The binder covers a mostly helical surface of a hemerythrin-like domain-containing protein from Pseudomonadota, where acidic and polar side chains lie among aliphatic and aromatic ones. All structures and outcomes here come from prediction, with no binding measured.

Target sequence: MTETQGLQWTDAFLLGYEPMDDTHREFVEIVDKLLTCPDAEMAGLLQAFITHAEAHFGLENTWMEETGFPPRDCHISEHKAVMESAVQVEDLVRSGDFATGREFAAELANWFPGHADYLDSALAQWMAKRKLGGVPVVLRRNLQFER

Starting binder, a 94-residue minibinder: DSEFTEEDWKEAMRIVEKFKKAIRRIIRRRREEDEDDEEDYYEGREEFYKEIEEAEEQLAEELEKKFGGKNPKALRRFLILLRLIFLQYIRFLL

This is the structural model for those sequences.
């Protein structure tokens, strides 16, 4: 069992690409609700999570494919795996298995910061680079510097 | 439908370790092949993910064979959560 208390939004999640940051705030909020909700609310919140994640991952997948983002396959593969598990967990929760719903929410909370820091950060830099004519946006995590 | 006992968990994790070894071999081999030409990197990615999928299928088949008759609900739960856990593992190795 995980000991995750919750997933709380902080400015450490900001990647500097506003469309991505907006969807990430929603992701964090839904996962926190899943972790803390009464059992009776969990199925509805899981359905809300799936709807959000379909839109969120779909948008990011489209960005990656449309722009030819080189490391896109690993990133898209993570999105696919999360969606497959979410659908299966929703079925289990609707049959009364709320413990699995809690464990899934905890695993989402454990998974998301690394996904954001390593994969979404690279995508955010890629998208910002195209918008700014190739000048990298400074001061993400483990920093890129301009002189 | 019974929960995994402590011995069931030990056996399941032994099978998972076989899978992790297979993943490490796939990644090591692809690094050795891809160093020479970045354009071949993209042509080889489909084959790489096919190999990963095959290893995942083999893992699921072994777990199903060992636990599917006696612990089907515990096995389903384990497989669902493993997907997220392995995402971090594979990413760390890349």
């Amino acid at each position: 069992m995980t000991e995750t208390q919750g997933l709380q939004w902080t400015d450490a999640f900001l990647l500097g690409y506003e469309p991505m940051d907006d969807t990430h705030r929603e992701f964090v909020e839904i996962v926190d609700k899943l972790l803390t909700c009464p059992d009776a609310e969990m199925a509805g919140l899981l359905q809300a999570f799936i709807t959000h994640a379909e839109a969120h991952f779909g948008l990011e997948n489209t960005w990656m494919e449309e722009t030819g983002f080189p490391p896109r396959d690993c990133h898209i593969s993570e999105h696919k795996a999360v969606m497959e598990s979410a659908v299966q967990v929703e079925d289990l929760v609707r049959s009364g298995d709320f413990a699995t719903g809690r464990e899934f929410a905890a695993e989402l909370a454990n998974w998301f910061p690394g996904h954001a820091d390593y994969l979404d950060s690279a995508l955010a830099q890629w998208m910002a680079k195209r918008k700014l004519g190739g000048v990298p946006v400074v001061l993400r995590r483990n920093l890129q510097f301009e002189r | 439908d019974s929960e995994f006992t402590e011995e069931d968990w030990k056996e399941a994790m032994r099978i998972v370790e076989k899978f992790k070894k297979a993943i490490r071999r796939i990644i090591r081999r692809r690094r050795e092949e891809d160093e020479d030409d970045e354009e071949d990197y993209y042509e080889g990615r489909e084959e790489f993910y096919k190999e990963i999928e095959e290893a995942e299928e083999q893992l699921a088949e072994e777990l199903e064979k060992k636990f599917g008759g006696k612990n089907p609900k515990a096995l389903r739960r384990f497989l669902i959560l493993l997907r997220l856990i392995f995402l971090q593992y594979i990413r760390f190795l890349l």

The binder's third helix lies along target residues E78 to L92 and T100 to L119, while its second helix reaches target D73 and C74. Mutations are always in the binder. Each mutant is compared with the template, the best design so far.

## Mutant 1

R to Y at position 30, R to M at 45 and I to A at 80 together give a better predicted binder. Position 30, in helix 1, has no lasting target contact before or after. In helix 2, M45 trades a salt bridge with target D73 for nonpolar contact with P71. In helix 3, A80 keeps the backbone hydrogen bond to target S85 but gives up isoleucine's packing against S85 and Q88. The binder resettles, and its L84 meets target W111 in place of L108. The smaller residue at 80 may allow this, though no mutation is isolated. This becomes the template.

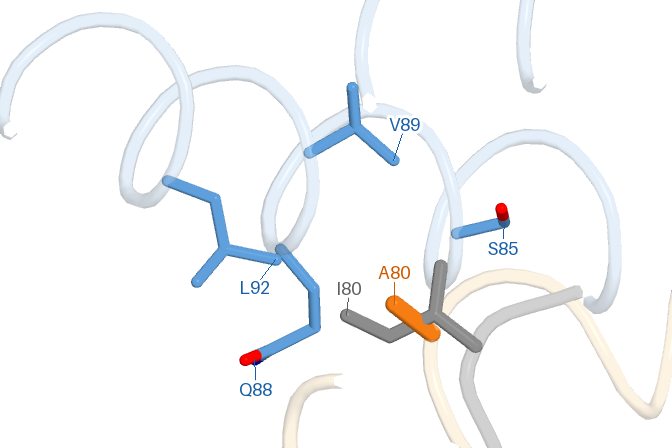
I to A at position 80 near target S85, Q88, V89 and L92, with the old side chain gray, the new one orange and target residues blue. Throughout, dashed lines are the polar contacts of just the one model drawn; the text goes by what most predictions agree on, which may be fewer bonds.

## Mutant 2

Changing M to R at position 45, R to L at 83 and L to I at 87 is expected to hurt greatly. The binder can no longer be placed reliably. In the template, its R83 hydrogen-bonds to target S77 and pairs with E84, neither of which a leucine side chain can do. Binder L87, also in helix 3, rests against target E78, A81 and W111, where a beta-branched residue may fit less well.

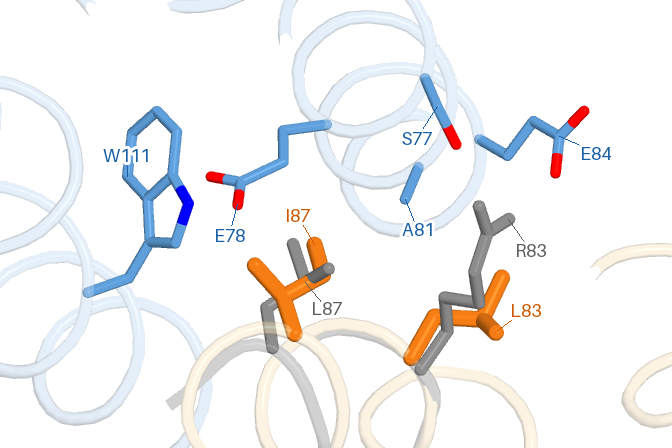
L to I at position 87 and R to L at 83, with target S77, E78, A81, E84 and W111.

## Mutant 3

With R to P at position 31, L to A at 84 and R to E at 91, the design is a much poorer predicted binder. No dependable complex emerges, and each mutation is suspect. Proline can break helix 1. Alanine is probably too short to replace binder L84 against target F104, E107 and W111. Glutamate at 91, in helix 3, puts a negative charge where arginine paired with target E78.

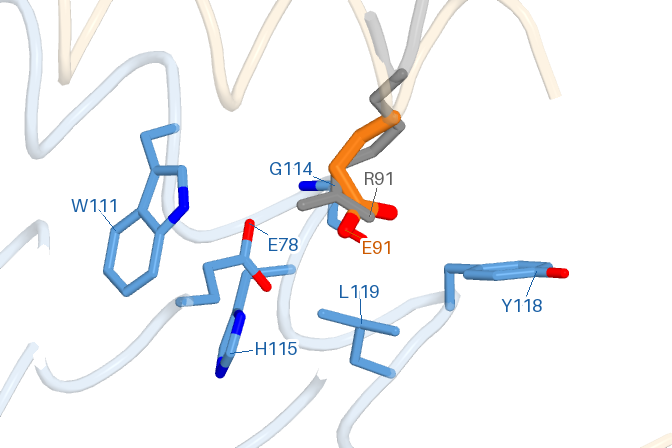
R to E at position 91, with target E78, W111, G114, H115 and Y118.

## Mutant 4

R to A at position 31, L to Y at 81 and R to H at 91 are expected to hurt badly. The binding arrangement becomes uncertain. Binder R31 only grazed target E146, but L81, in helix 3, sat against target T100, E103 and F104, where tyrosine may be too bulky. Histidine at 91 is shorter than arginine and usually neutral, so a salt bridge to target E78 is less likely. The blame cannot be divided.

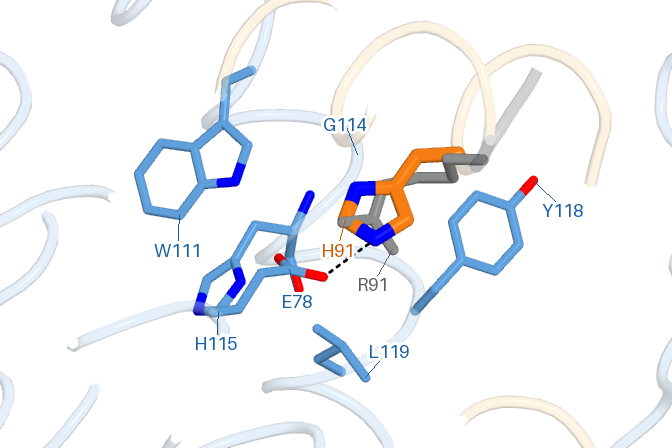
R to H at position 91, with target E78, W111, G114, H115 and Y118.

## Mutant 5

Y to L at position 30, I to N at 85 and R to N at 91 leave predicted binding about the same. Position 30 stays clear of the target. In helix 3, N85 hydrogen-bonds to target E107, which isoleucine simply leaned on, and N91 replaces the salt bridge to target E78 with a hydrogen bond. These bonds may offset the packing lost at target P71, W111, G114 and Y118. The template stays.

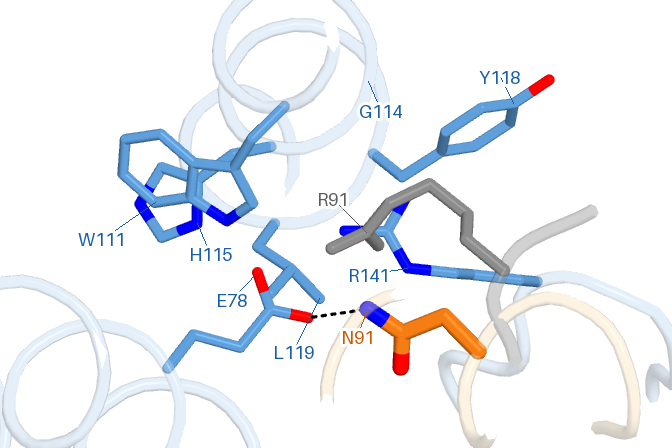
R to N at position 91, with target E78, W111, G114, H115 and Y118.

## Mutant 6

A much poorer predicted binder results from R to I at position 31, I to L at 85 and R to A at 91. Binder I31 stays off the target, and L85 keeps the contact with target E107. A91, however, loses target E78 and Y118 and only brushes G114. Since asparagine was tolerated in mutant 5, position 91 may need a polar partner for E78 more than a positive charge.

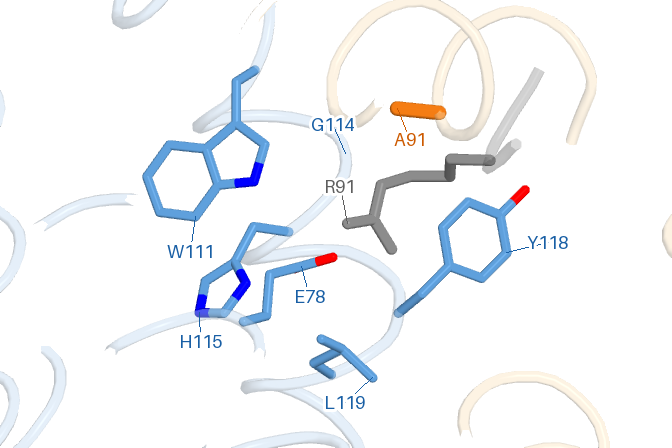
R to A at position 91, with target E78, W111, G114, H115 and Y118.

## Mutant 7

Y to H at position 42, R to E at 76, A to K at 80 and L to Y at 84 are expected to hurt severely. The model finds no convincing placement. In the template, binder Y42 in helix 2 touches target P70, and R76 in helix 3 touches target L92. Lysine at 80 and tyrosine at 84 both add bulk to the middle of the interface, plausibly crowding target S85, F104 and W111.

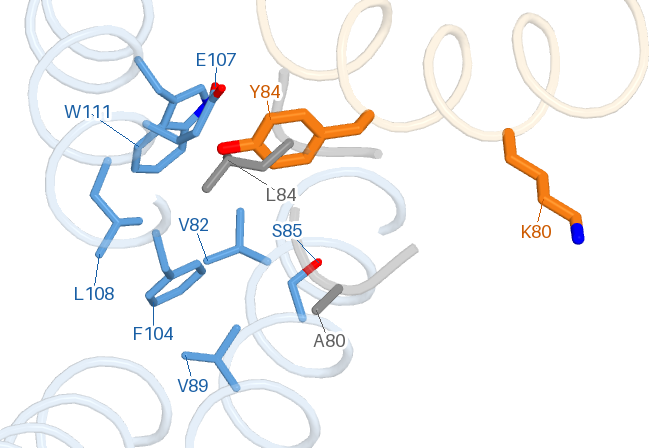
L to Y at position 84 and A to K at 80, with target V82, S85, F104, E107 and W111.

## Mutant 8

The combination of Y to H at position 30, L to G at 81 and L to I at 87 is a far poorer predicted binder. Its position on the target is unresolved. Glycine removes the side chain that met target T100, E103 and F104, and may loosen helix 3. Isoleucine at 87 appears in a second large loss, again alongside another plausible cause.

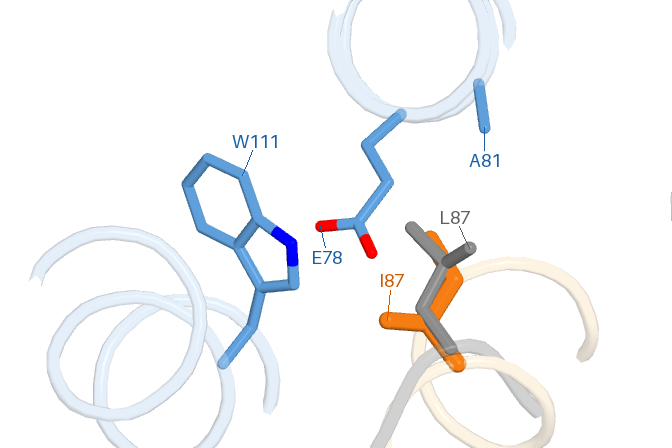
L to I at position 87, with target E78, A81 and W111.

## Mutant 9

Y to F at position 49, R to E at 76, L to V at 84 and I to M at 85 are expected to hurt. Binder F49, in helix 2, still touches target C74, and V84 and M85 keep their predecessors' partners. E76 moves from target L92 to Q88 and brings a negative charge near D91. That repulsion is a likely cost, and the smaller valine may also fill its site less fully.

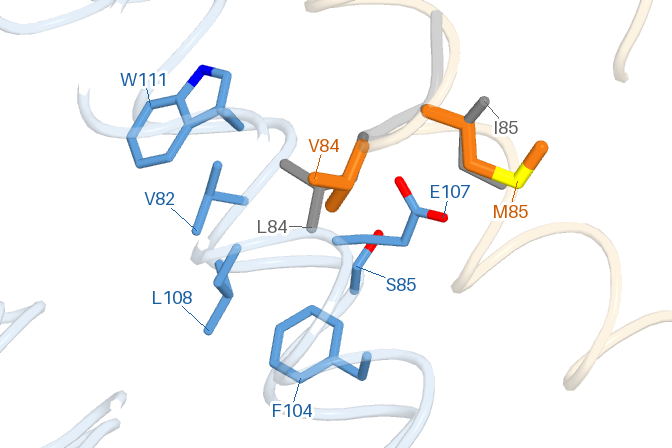
L to V at position 84 and I to M at 85, with target F104, E107, L108 and W111.

## Mutant 10

Y to A at position 41, E to M at 53, E to R at 56 and R to H at 91 make a much better predicted binder. Position 41 stays away from the target, but two previously idle helix 2 positions engage. Binder M53 lies against target D73 and S77, and R56 hydrogen-bonds to the side chain and backbone of S77. Removing two glutamates should also suit this acidic surface, and binder E46 no longer sits close to target D73.

Binder H91 hydrogen-bonds to target E78 and the H115 backbone while nestling against G114 and H115. Histidine also featured in mutant 4, so that loss probably came from its companions or its setting. No single mutation can take the credit, and all four enter the new template.

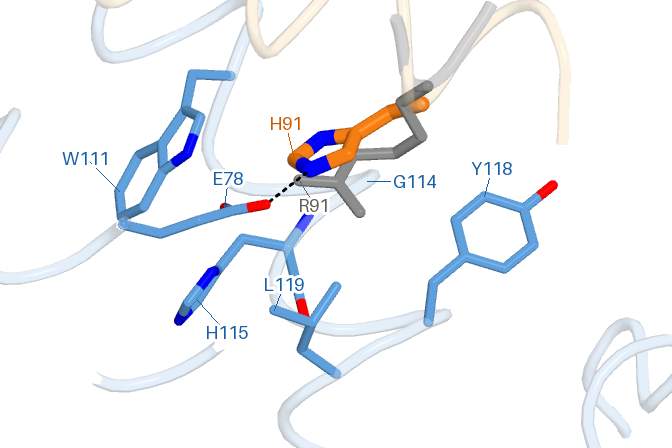
R to H at position 91, with target E78, W111, G114, H115 and Y118.

## Mutant 11

Y to N at position 42, R to G at 76, R to L at 83 and I to T at 85 are expected to hurt heavily. No reliable complex is modelled. In this template, binder R76 pairs with target D91, while R83 pairs with target E84 and hydrogen-bonds to S85 and Q88. Losing both arginines probably matters more than shortening the side chains beside target P70 and E107.

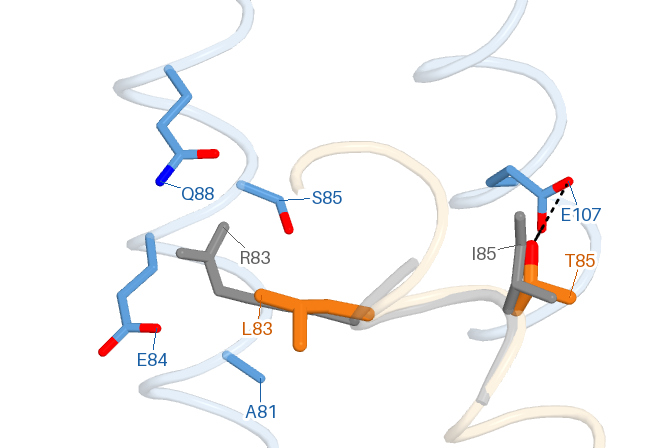
R to L at position 83 and I to T at 85, with target A81, E84, S85, Q88 and E107.

## Mutant 12

After E to D at position 35, R to L at 76 and L to G at 84, the design is a far poorer predicted binder. It lacks a well-defined placement. Position 35 lies in a loop without steady target partners. Leucine at 76 cannot pair with target D91, and glycine at 84 would vacate the largely hydrophobic site formed by target V82, F104, E107, L108 and W111.

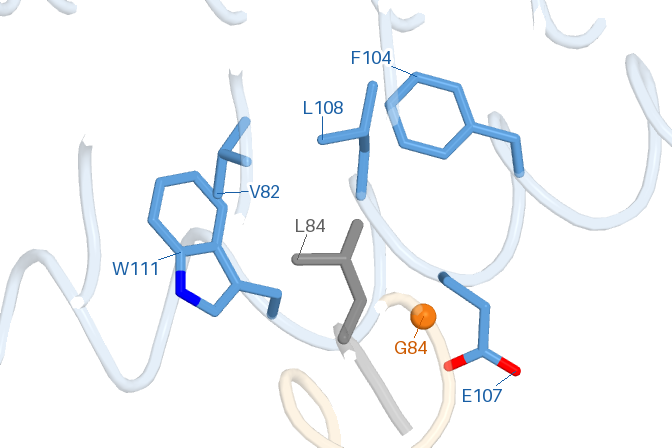
L to G at position 84, with target V82, F104, E107, L108 and W111.

## Mutant 13

M to L at position 53, L to F at 81 and R to K at 83 are expected to hurt substantially. Binder L53 swaps target D73 for C74, and F81 adds target V89 to its neighbours. K83 keeps the salt bridge with target E84 but loses the hydrogen bonds to S85 and Q88, while binder R56 releases the target S77 backbone. Charge alone may not be enough at 83, where arginine's guanidinium can serve several partners.

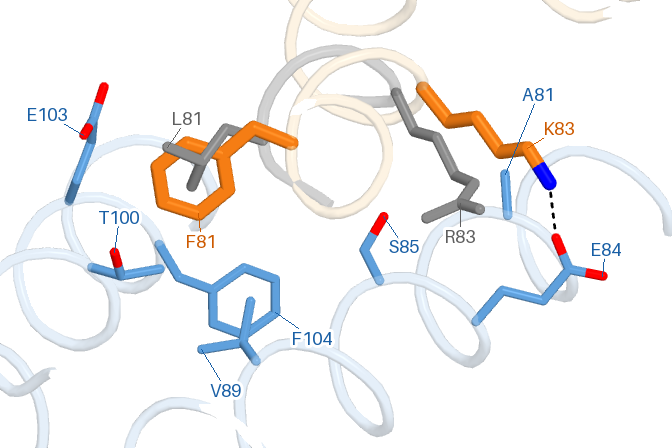
L to F at position 81 and R to K at 83, with target E84, S85, V89, T100, E103 and F104.

## Mutant 14

Y to K at position 42, F to L at 48 and A to I at 80 yield a poorer predicted binder. Binder K42 gives up target P70 and puts a positive charge near R72. Position 48, in helix 2, remains out of contact. I80 regains its original packing with target S85 and Q88, yet the binder moves and its M53 loses target D73 and S77. Either the repulsion or the added bulk could be responsible.

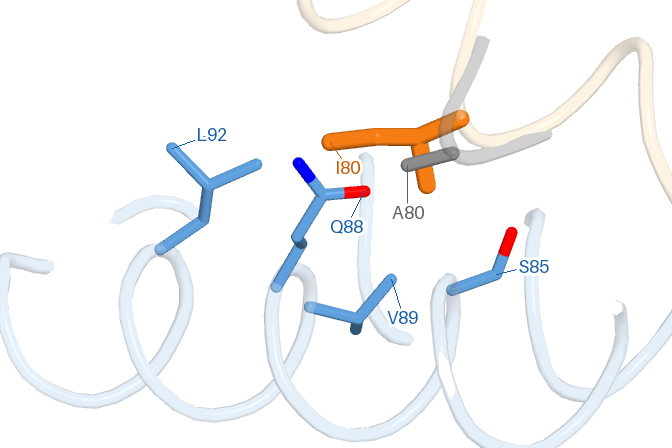
A to I at position 80, with target S85, Q88, V89 and L92.

## Mutant 15

A to Y at position 41, Y to R at 42, R to Y at 56 and Q to T at 88 are expected to hurt sharply. Binder Y41 makes no lasting contact, and R42 still touches target P70. Y56 loses the hydrogen bonds to target S77, and binder M53 disengages. In helix 3, T88 gains a hydrogen bond to target E107 but leaves W111. Weaker anchoring of both helices is a plausible explanation.

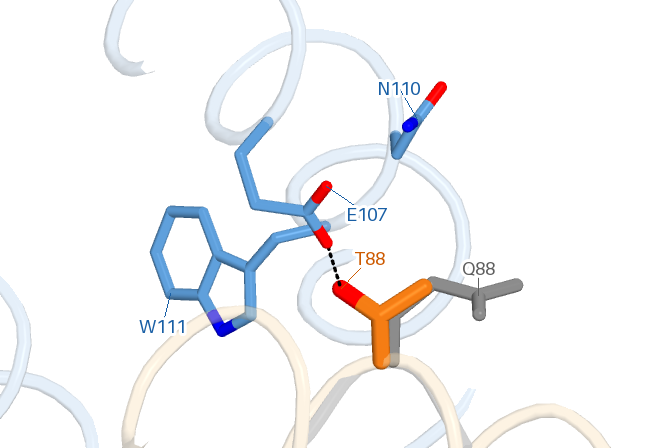
Q to T at position 88, with target E107, N110 and W111.

## Mutant 16

F to S at position 48, R to K at 76, L to I at 81 and L to Q at 94 produce a poorer predicted binder. The mutated sites explain little: S48 stays off the target, K76 still pairs with target D91, I81 keeps its neighbours, and the terminal Q94 still touches target Y118. The cost may lie in a displaced helix 2, as binder E46 approaches target D73 and R56 loses the target S77 backbone.

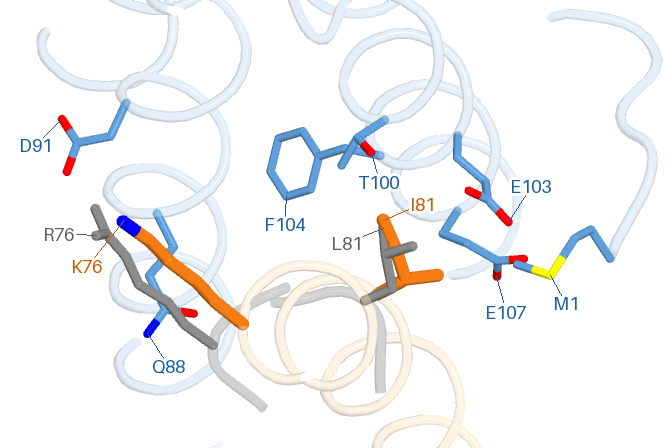
L to I at position 81 and R to K at 76, with target Q88, D91, T100, E103 and F104.

## Mutant 17

R to K at position 31, E to L at 46, R to F at 56 and R to I at 83 are expected to hurt greatly. Binder K31 is out of contact, and L46 gains target C74. F56 loses target S77, while I83 retains only target A81, giving up E84, S85 and Q88. These nonpolar side chains cannot replace the arginines' hydrogen bonds, which probably outweighs the new packing.

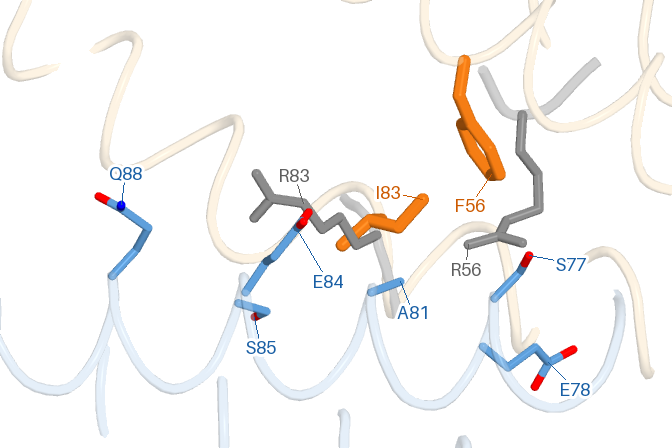
R to I at position 83 and R to F at 56, with target S77, A81, E84, S85 and Q88.

## Mutant 18

R to Q at position 76, L to V at 87 and L to F at 94 give a much poorer predicted binder. Binder Q76 touches target L92 but loses the salt bridge to D91, and F94 leaves target Y118. V87 still meets target E78 and W111, though with a shorter side chain. Binder R56 and H91 also lose their bonds to the target backbone, so several losses may add up.

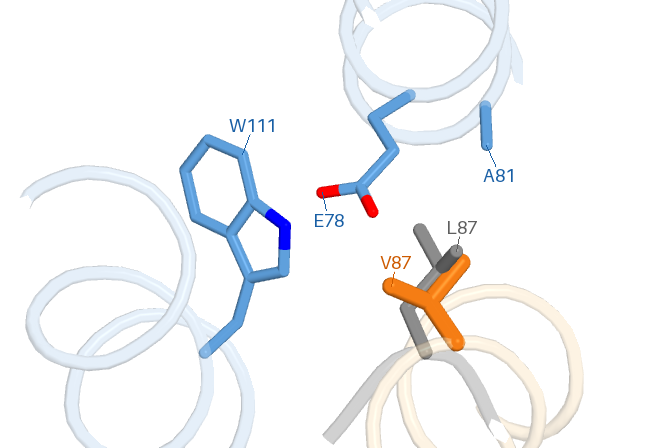
L to V at position 87, with target E78, A81 and W111.

## What this target wants

The overall best is mutant 10, which also carries the mutations of mutant 1. It is a far better predicted binder than the start, with a confidently modelled interface.

Final binder: DSEFTEEDWKEAMRIVEKFKKAIRRIIRRYREEDEDDEEDAYEGMEEFYKEIMEAREQLAEELEKKFGGKNPKALRRFLALLRLIFLQYIHFLL

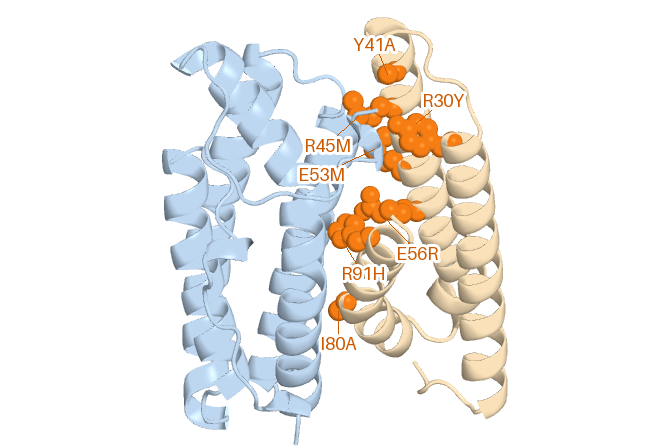
The final complex, with the target pale blue, the binder pale orange and side chains that differ from the start as orange spheres.

Because mutations came in groups, preferences at single positions are inferences. On helix 3, the predictions favor leucines at binder positions 81, 84 and 87, covering the patch around target F104 and W111, with a small alanine at 80 beside target S85. Around these, they favor arginine at 76 for target D91, arginine at 83 for target E84, S85 and Q88, and glutamine at 88 against target W111. Position 91 appears to need a hydrogen-bonding partner for target E78, with histidine also reaching the H115 backbone.

On helix 2, the predictions favor binder Y42 and M45 against target P70 and P71, methionine at 53 against target D73 and S77, and arginine at 56 bonding to S77. They disfavor acidic side chains near target D73, E78 or D91, lysine near target R72, nonpolar replacements for the interface arginines at 56, 76 and 83, and shrinking, enlarging or beta-branching the three central leucines.